Engineer: A strand phenylalanine sits in the site on our target, the DUF306 domain-containing protein from Leadbetterella byssophila.

The target sequence is: MLVVLLSSCADLKEETQYNGALSGGEFEISSLLRNKWRLEAYETGPVSKSVLIEFRPQKNLQGNYILSGISAVNFFEAGFHVGKENALQIAQLSVTEIAGMKAEMEFEEEYFRRLSEIKAYFFRNSRLVLTDLKGHEMIFRPEK

The starting 64-residue minibinder is: NPPVPRFRVTEKMTPEEIEAVRAHLAQMLDLSEAEQAEVVRILRAGDLDALFEFVYRAFFRPRQ

A model of the two together, with the target as the first chain:
Amino acid sequence: MLVVLLSSCADLKEETQYNGALSGGEFEISSLLRNKWRLEAYETGPVSKSVLIEFRPQKNLQGNYILSGISAVNFFEAGFHVGKENALQIAQLSVTEIAGMKAEMEFEEEYFRRLSEIKAYFFRNSRLVLTDLKGHEMIFRPEK
Amino acid sequence: NPPVPRFRVTEKMTPEEIEAVRAHLAQMLDLSEAEQAEVVRILRAGDLDALFEFVYRAFFRPRQ
Repeated sequence: MLVVLLSSCADLKEETQYNGALSGGEFEISSLLRNKWRLEAYETGPVSKSVLIEFRPQKNLQGNYILSGISAVNFFEAGFHVGKENALQIAQLSVTEIAGMKAEMEFEEEYFRRLSEIKAYFFRNSRLVLTDLKGHEMIFRPEK
Repeated sequence: NPPVPRFRVTEKMTPEEIEAVRAHLAQMLDLSEAEQAEVVRILRAGDLDALFEFVYRAFFRPRQ
């Protein structure tokens, strides 16, 4: 695979990684695990409610890694898996049902809708950005 | 898309509701048996402030 460098195959080098090393699609997650993360903003601007998340290396019964979180008033868990080109899928979202003020519940409704639609992740200025690839972003800063 | 499962949390919960929340938090936070017993006591007491303190403390404990 290293000799492929001479074939001007930057895309092919990435495809070769897929072809040779990662049969079945296991991909590195360590960058997500590096920090707990605090929601800072959407593409529309800063958020006013607290959300904390943590990506964990343990797998659930369905074989997905575990995403845990504390939203404005509720606690939640989901499965996640990653794929090529920083694909990120969120699955099996489950949430406690603790009653909050109307603004908190409306915030959480939007938050969970956005989270369920995420398709990819990337890093920008030490921030974690989750995106649906349609221009919507959830921007998280490192927390500890 | 299918409905998101919800786990009712109030100051008065049935044993079945308490068990569902215990299982959810145990997986979410990778709780030990001792921690699970503690959160069940908190849920039985209906002490929501203690529950939030417990969850934040467990969430920020060292990853390794």

How do they meet?

Analyst: Structures and outcomes alike are computed, not measured, with each substitution's effect inferred from a predicted interface. That phenylalanine, target Phe75, lies against the binder's first and third helices, while the binder's first strand pairs with the backbone of target Val95 and Glu97.

Engineer: Does p.Met28Phe, in the first helix, give the binder better affinity than the start has?

Analyst: No, far poorer predicted affinity. Binder Met28 nestles against target Ser68, Gly69, Phe75 and Phe76, and its backbone hydrogen-bonds to Arg56, Ser68 and Glu77. The candidate cannot be placed reliably, perhaps because a rigid ring fits badly where a flexible chain lies.

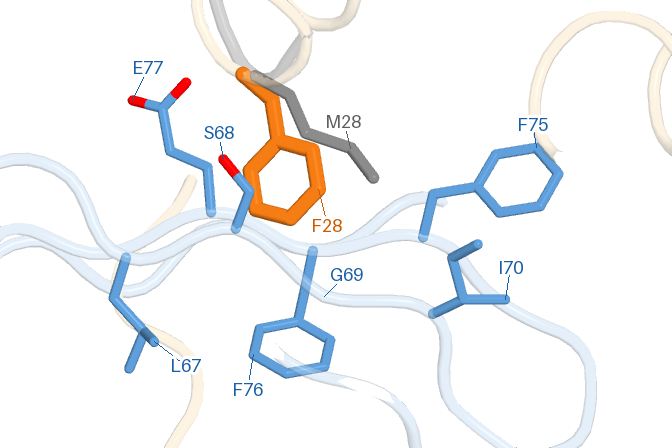
Binder p.Met28Phe is laid onto the earlier pose, old side chain gray and new orange, with target residues including Ser68, Gly69 and Phe75 in blue. Each close-up shows one of several predicted models, with close polar atoms joined by dashes; some don't hold up in repeat predictions, and the text doesn't count them.

Engineer: What affinity change is expected for p.Arg8His, in the first strand?

Analyst: A predicted decrease. Binder Arg8 only grazes target Glu97, whereas histidine hydrogen-bonds to it. However, binder Phe7 and His24 each lose an interaction with target Ser94, which may outweigh the gain.

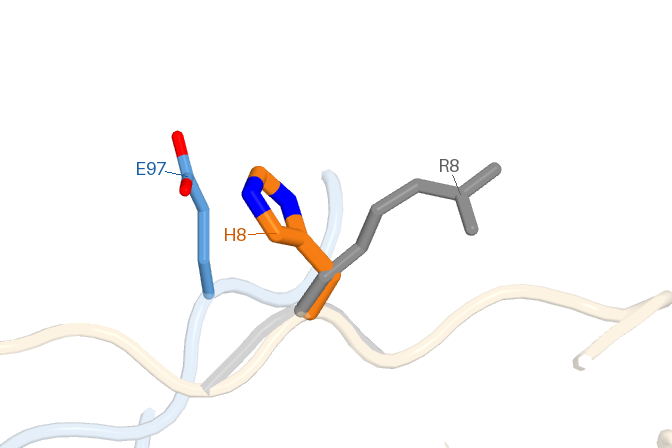
Binder p.Arg8His is shown beside target Glu97.

Engineer: Would p.Arg6Tyr, on the same strand, be preferred over the running best?

Analyst: No, the running best is predicted to bind far better. Binder Arg6 rests against target Val95 and Glu97, and with tyrosine no dependable pose emerges. Losing a positive charge beside that glutamate may contribute.

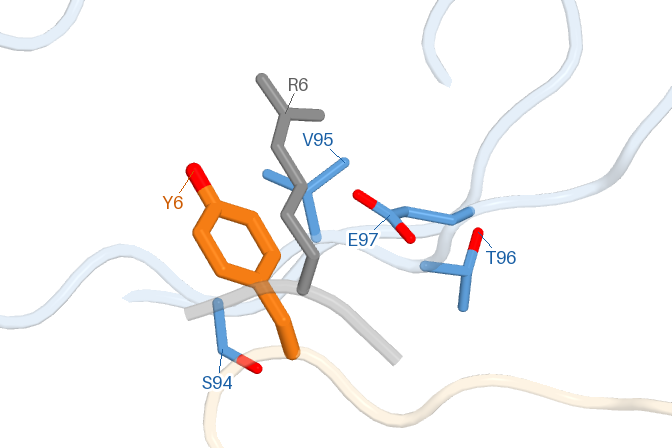
Binder p.Arg6Tyr appears with target Ser94 through Glu97.

Engineer: Does p.Phe60Leu, in the third helix, bind more tightly or more loosely?

Analyst: More loosely, by prediction. Binder Phe60 leans on target Lys36, Leu52 and Glu143, while leucine makes only a backbone hydrogen bond to Lys36. The smaller side chain seems unable to span this patch.

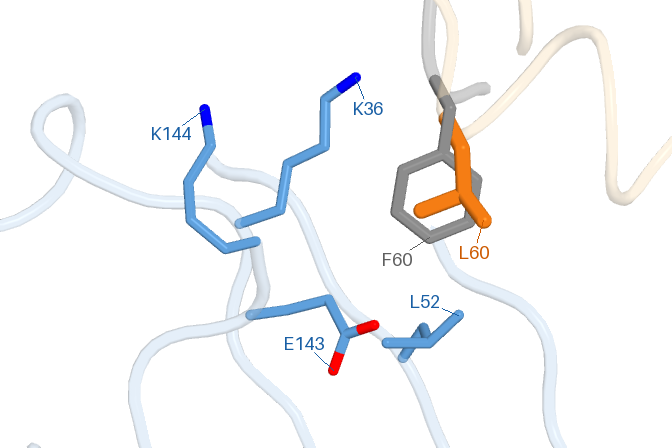
Binder p.Phe60Leu is drawn with target Lys36, Leu52 and Glu143.

Engineer: Would you expect p.Arg63Lys, in the tail, to loosen the binder's hold?

Analyst: Yes, the predicted hold loosens greatly. Binder Arg63 forms a salt bridge with target Glu54, and the candidate has no trustworthy placement. Lysine keeps the charge, so arginine's reach or its forked hydrogen-bonding group may be what matters.

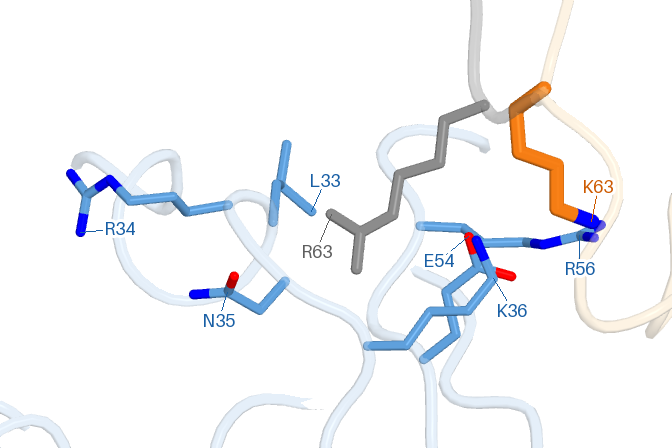
Binder p.Arg63Lys is laid onto the earlier pose near target Lys36, Glu54 and Arg56.

Engineer: Predict the consequence of the loop substitution p.Asp30Gly for target engagement.

Analyst: Much weaker engagement is expected. Binder Asp30 merely brushes target Arg56, yet glycine leaves the pose uncertain. So slight a contact explains little, though lost charge attraction or a floppier loop could contribute.

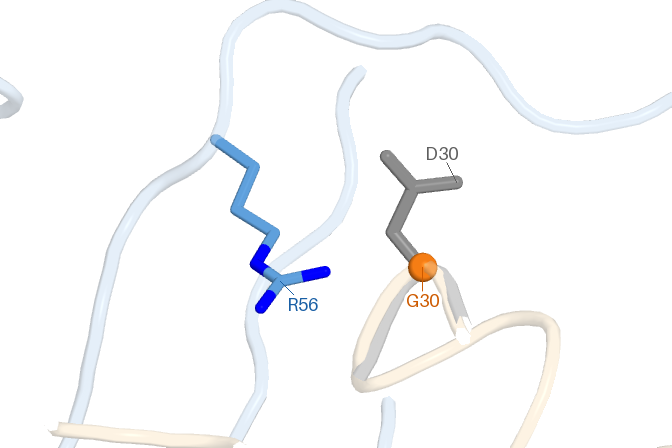
Binder p.Asp30Gly is laid onto the earlier pose beside target Arg56.

Engineer: Does p.Phe52Asp, in the third helix, give better affinity than the running best has?

Analyst: No, far poorer computed affinity. Binder Phe52 covers target Val73, Phe75 and Ile98, and aspartate yields no convincing complex. A short, charged side chain is probably costly to bury against these hydrophobic residues.

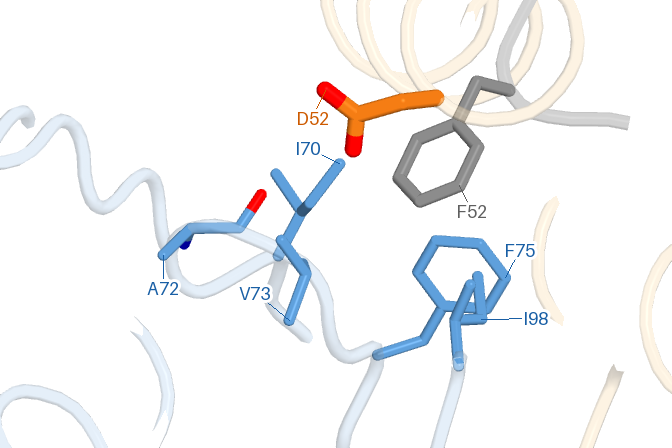
Binder p.Phe52Asp is shown with target Val73, Phe75 and Ile98.

Engineer: What affinity change is expected for p.Pro5Gln, in the first strand?

Analyst: A predicted increase, making this the running best. Binder Pro5 touches target Ser94 and pairs with the Val95 backbone. Glutamine keeps both and adds hydrogen bonds to target Ser94 and the Leu93 backbone. Unlike proline, it has a backbone NH to donate, which plausibly extends the strand pairing. Binder Arg6 also gains a salt bridge with target Glu97, although some other contacts lapse.

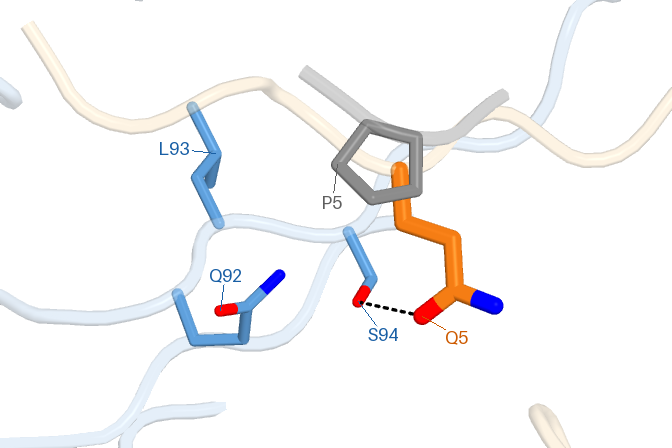
Binder p.Pro5Gln appears beside target Gln92, Leu93 and Ser94.

Engineer: Would adding p.Met28Tyr be preferred over this running best?

Analyst: No, the running best binds far better in the prediction. Methionine's fit against target Ser68, Gly69 and Phe75 gives way to an unreliable pose. As with phenylalanine, ring shape is a likely obstacle.

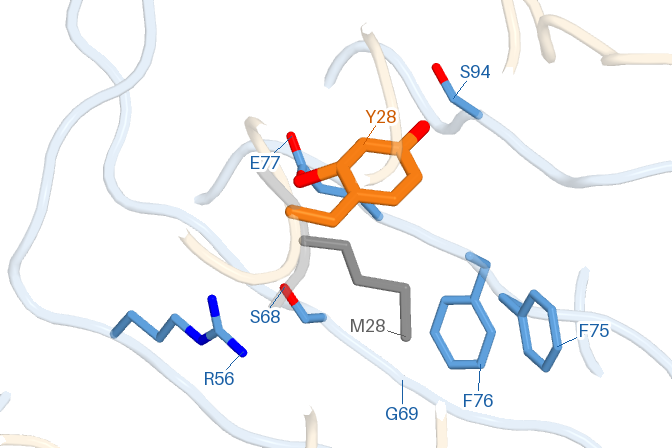
Binder p.Met28Tyr is drawn with target Ser68, Gly69 and Phe75.

Engineer: Does p.Phe52Leu bind more tightly or more loosely?

Analyst: More loosely, as modelled. Leucine keeps phenylalanine's contact with target Phe75 but loses Val73 and Ile98. Being hydrophobic is apparently not enough to replace the ring.

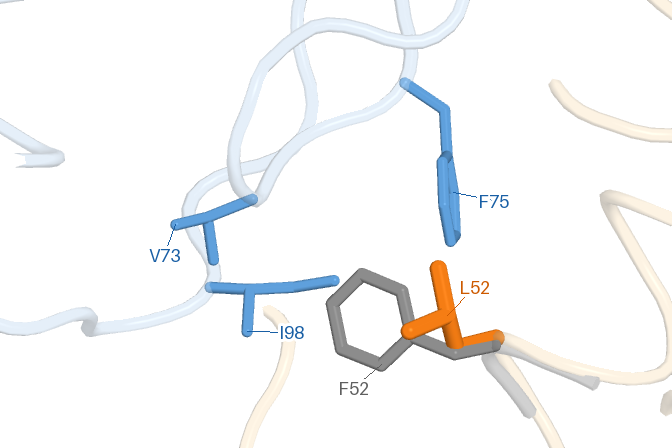
Binder p.Phe52Leu is shown near target Val73, Phe75 and Ile98.

Engineer: Would you expect p.Phe60Trp to loosen the hold?

Analyst: Yes, it is predicted to loosen. Tryptophan retains phenylalanine's partners and reaches target Lys144, but binder Tyr56 loses target Ile70. With leucine also poorer, phenylalanine's size seems the best match among those tried.

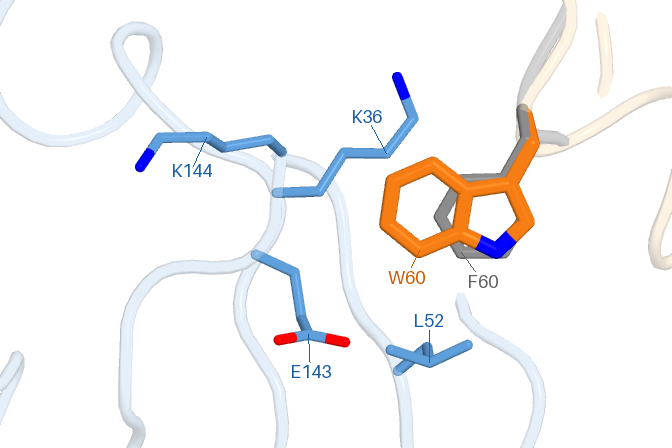
Binder p.Phe60Trp appears with target Lys36, Leu52, Glu143 and Lys144.

Engineer: Predict the consequence of p.Tyr56Phe, in the third helix.

Analyst: Essentially no change in predicted engagement, so tyrosine stays. Either ring lies against target Leu52 and Ile70, suggesting that the hydroxyl contributes little.

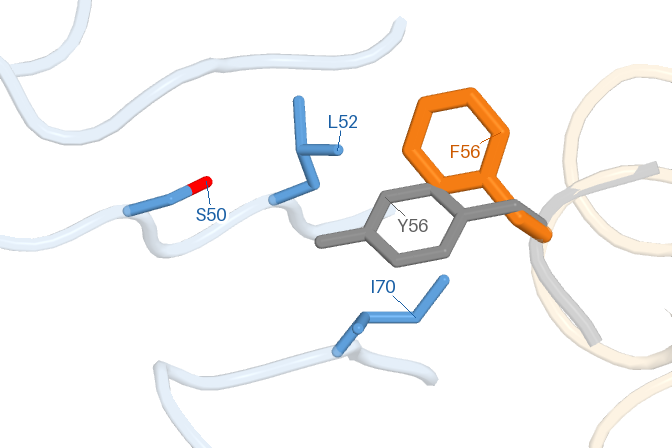
Binder p.Tyr56Phe is drawn beside target Ser50, Leu52 and Ile70.

Engineer: Does p.Met28His give better affinity than the running best has?

Analyst: No, far poorer predicted affinity. Histidine hydrogen-bonds to target Ser68 and the backbones of Gly69 and Phe76, but gives up methionine's contact with Phe75. Binder Gln27 also loses its hydrogen bond to target Glu77, and binder Phe52 parts from target Ile98. New polar bonds apparently cannot make up for a flexible, nonpolar fit.

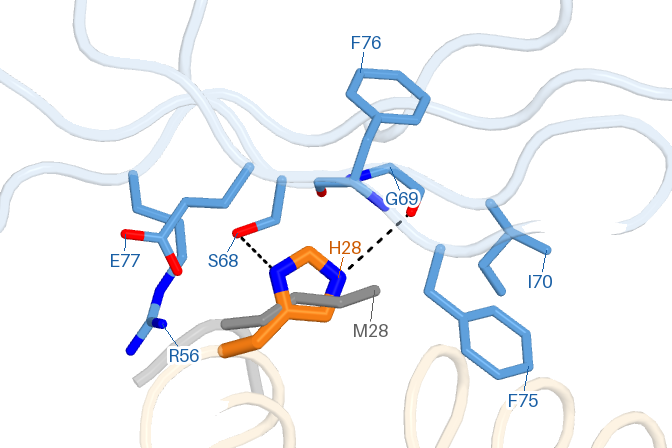
Binder p.Met28His is shown among target Ser68, Gly69, Phe75 and Phe76.

Engineer: What affinity change is expected for p.Gln27Arg, in the first helix?

Analyst: A computed increase, and it is carried forward alongside binder Gln5. Binder Gln27 touches target Ile66 and hydrogen-bonds to Glu77. Arginine instead forms a salt bridge with that glutamate, keeping the backbone bond to target Arg56. The charge pairing probably outweighs binder Met28's lost backbone bond to target Glu77.

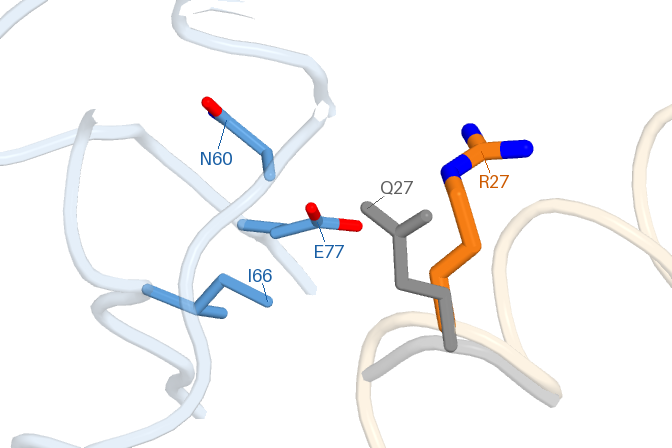
Binder p.Gln27Arg appears with target Asn60, Ile66 and Glu77.

Engineer: Would p.Phe52Lys be preferred over that running best?

Analyst: No, neither is predicted to bind better, and phenylalanine stays. In this running best, binder Phe52 meets target Ile70 and Phe75, while lysine meets only Phe75. Its long chain may pack while holding the charge clear, as aspartate cannot. The contacts don't explain why it is tolerated when leucine is not, and the two are tried on different backgrounds.

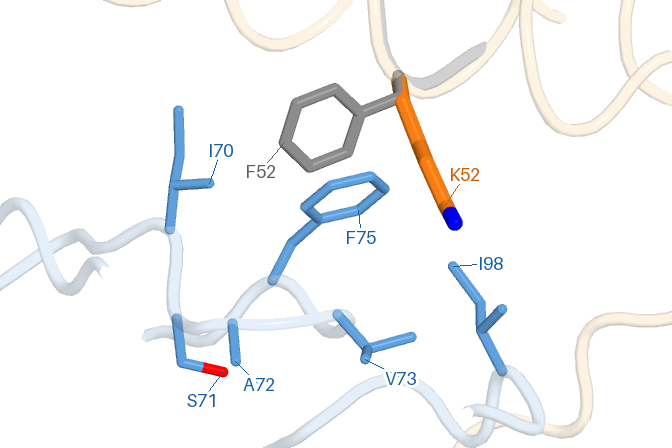
Binder p.Phe52Lys is drawn with target Ile70, Val73, Phe75 and Ile98.

Engineer: Does p.His24Phe, in the first helix, bind more tightly or more loosely?

Analyst: More tightly, by prediction, and it becomes the running best. Binder His24 contacts target Phe76 and Ser94. Phenylalanine adds target Phe75, Glu77 and Thr96, although binder Leu25 loses its contact with Phe75. The larger, nonpolar ring seems to cover these strands more fully.

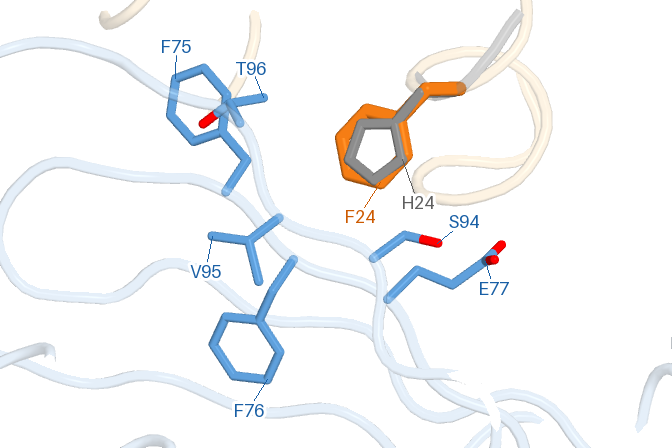
Binder p.His24Phe is shown with target Phe75, Phe76, Glu77, Ser94 and Thr96.

Engineer: Would you expect p.Leu29Tyr, in the same helix, to loosen the hold?

Analyst: Yes, the modelled hold loosens. Binder Leu29 hardly reaches target Arg56, and tyrosine only skims Arg56, Gly69 and Ile70. Its bulk may unsettle its neighbours: binder Phe24 loses target Phe75, while binder Arg27 and Met28 lose backbone bonds to target Arg56 and Ser68, respectively.

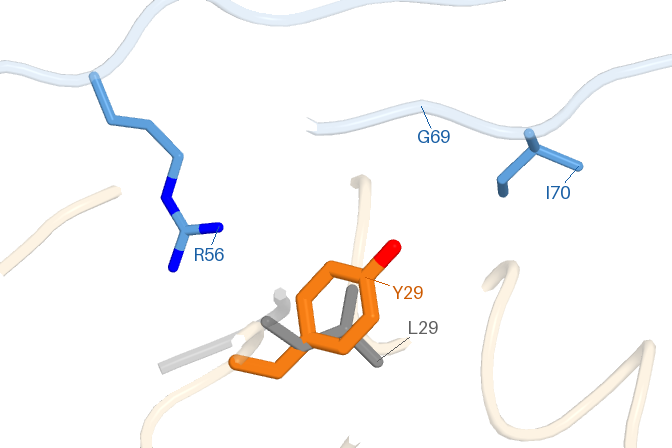
Binder p.Leu29Tyr appears near target Arg56, Gly69 and Ile70.

Engineer: Which design is best overall?

Analyst: The one carrying p.Pro5Gln+p.His24Phe+p.Gln27Arg, which has a confidently modelled interface and is predicted to bind far better than the start.

Its sequence is: NPPVQRFRVTEKMTPEEIEAVRAFLARMLDLSEAEQAEVVRILRAGDLDALFEFVYRAFFRPRQ

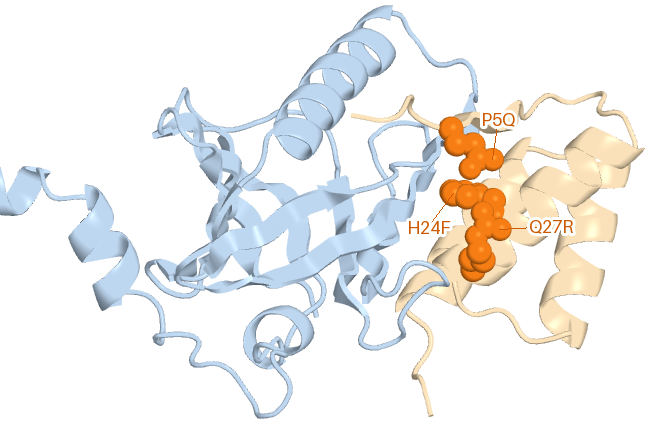
The whole final complex shows the target pale blue and the binder pale orange, with binder Gln5, Phe24 and Arg27 as orange spheres.

Engineer: What does this target want from a binder?

Analyst: The predictions favor a binder strand paired along target Leu93, Val95 and Glu97, with a backbone donor such as glutamine at binder position 5 and arginine kept at 6 and 8. They favor nonpolar cover over target Phe75, supplied by binder Phe24, a flexible Met28, Leu51, Phe52 and Val55. Binder Phe59 and Phe60 extend that cover to target Lys36 and Leu52, and either tyrosine or phenylalanine serves at binder 56. Arginines at binder 27 and 63 pair with target Glu77 and Glu54.

On the binder, the predictions disfavor rings at 28, leucine or tryptophan at 60, tyrosine at 29, glycine at 30 and lysine at 63. Position 52 accepts lysine but not aspartate or leucine. An added contact is best judged together with whatever the rest of the interface gives up.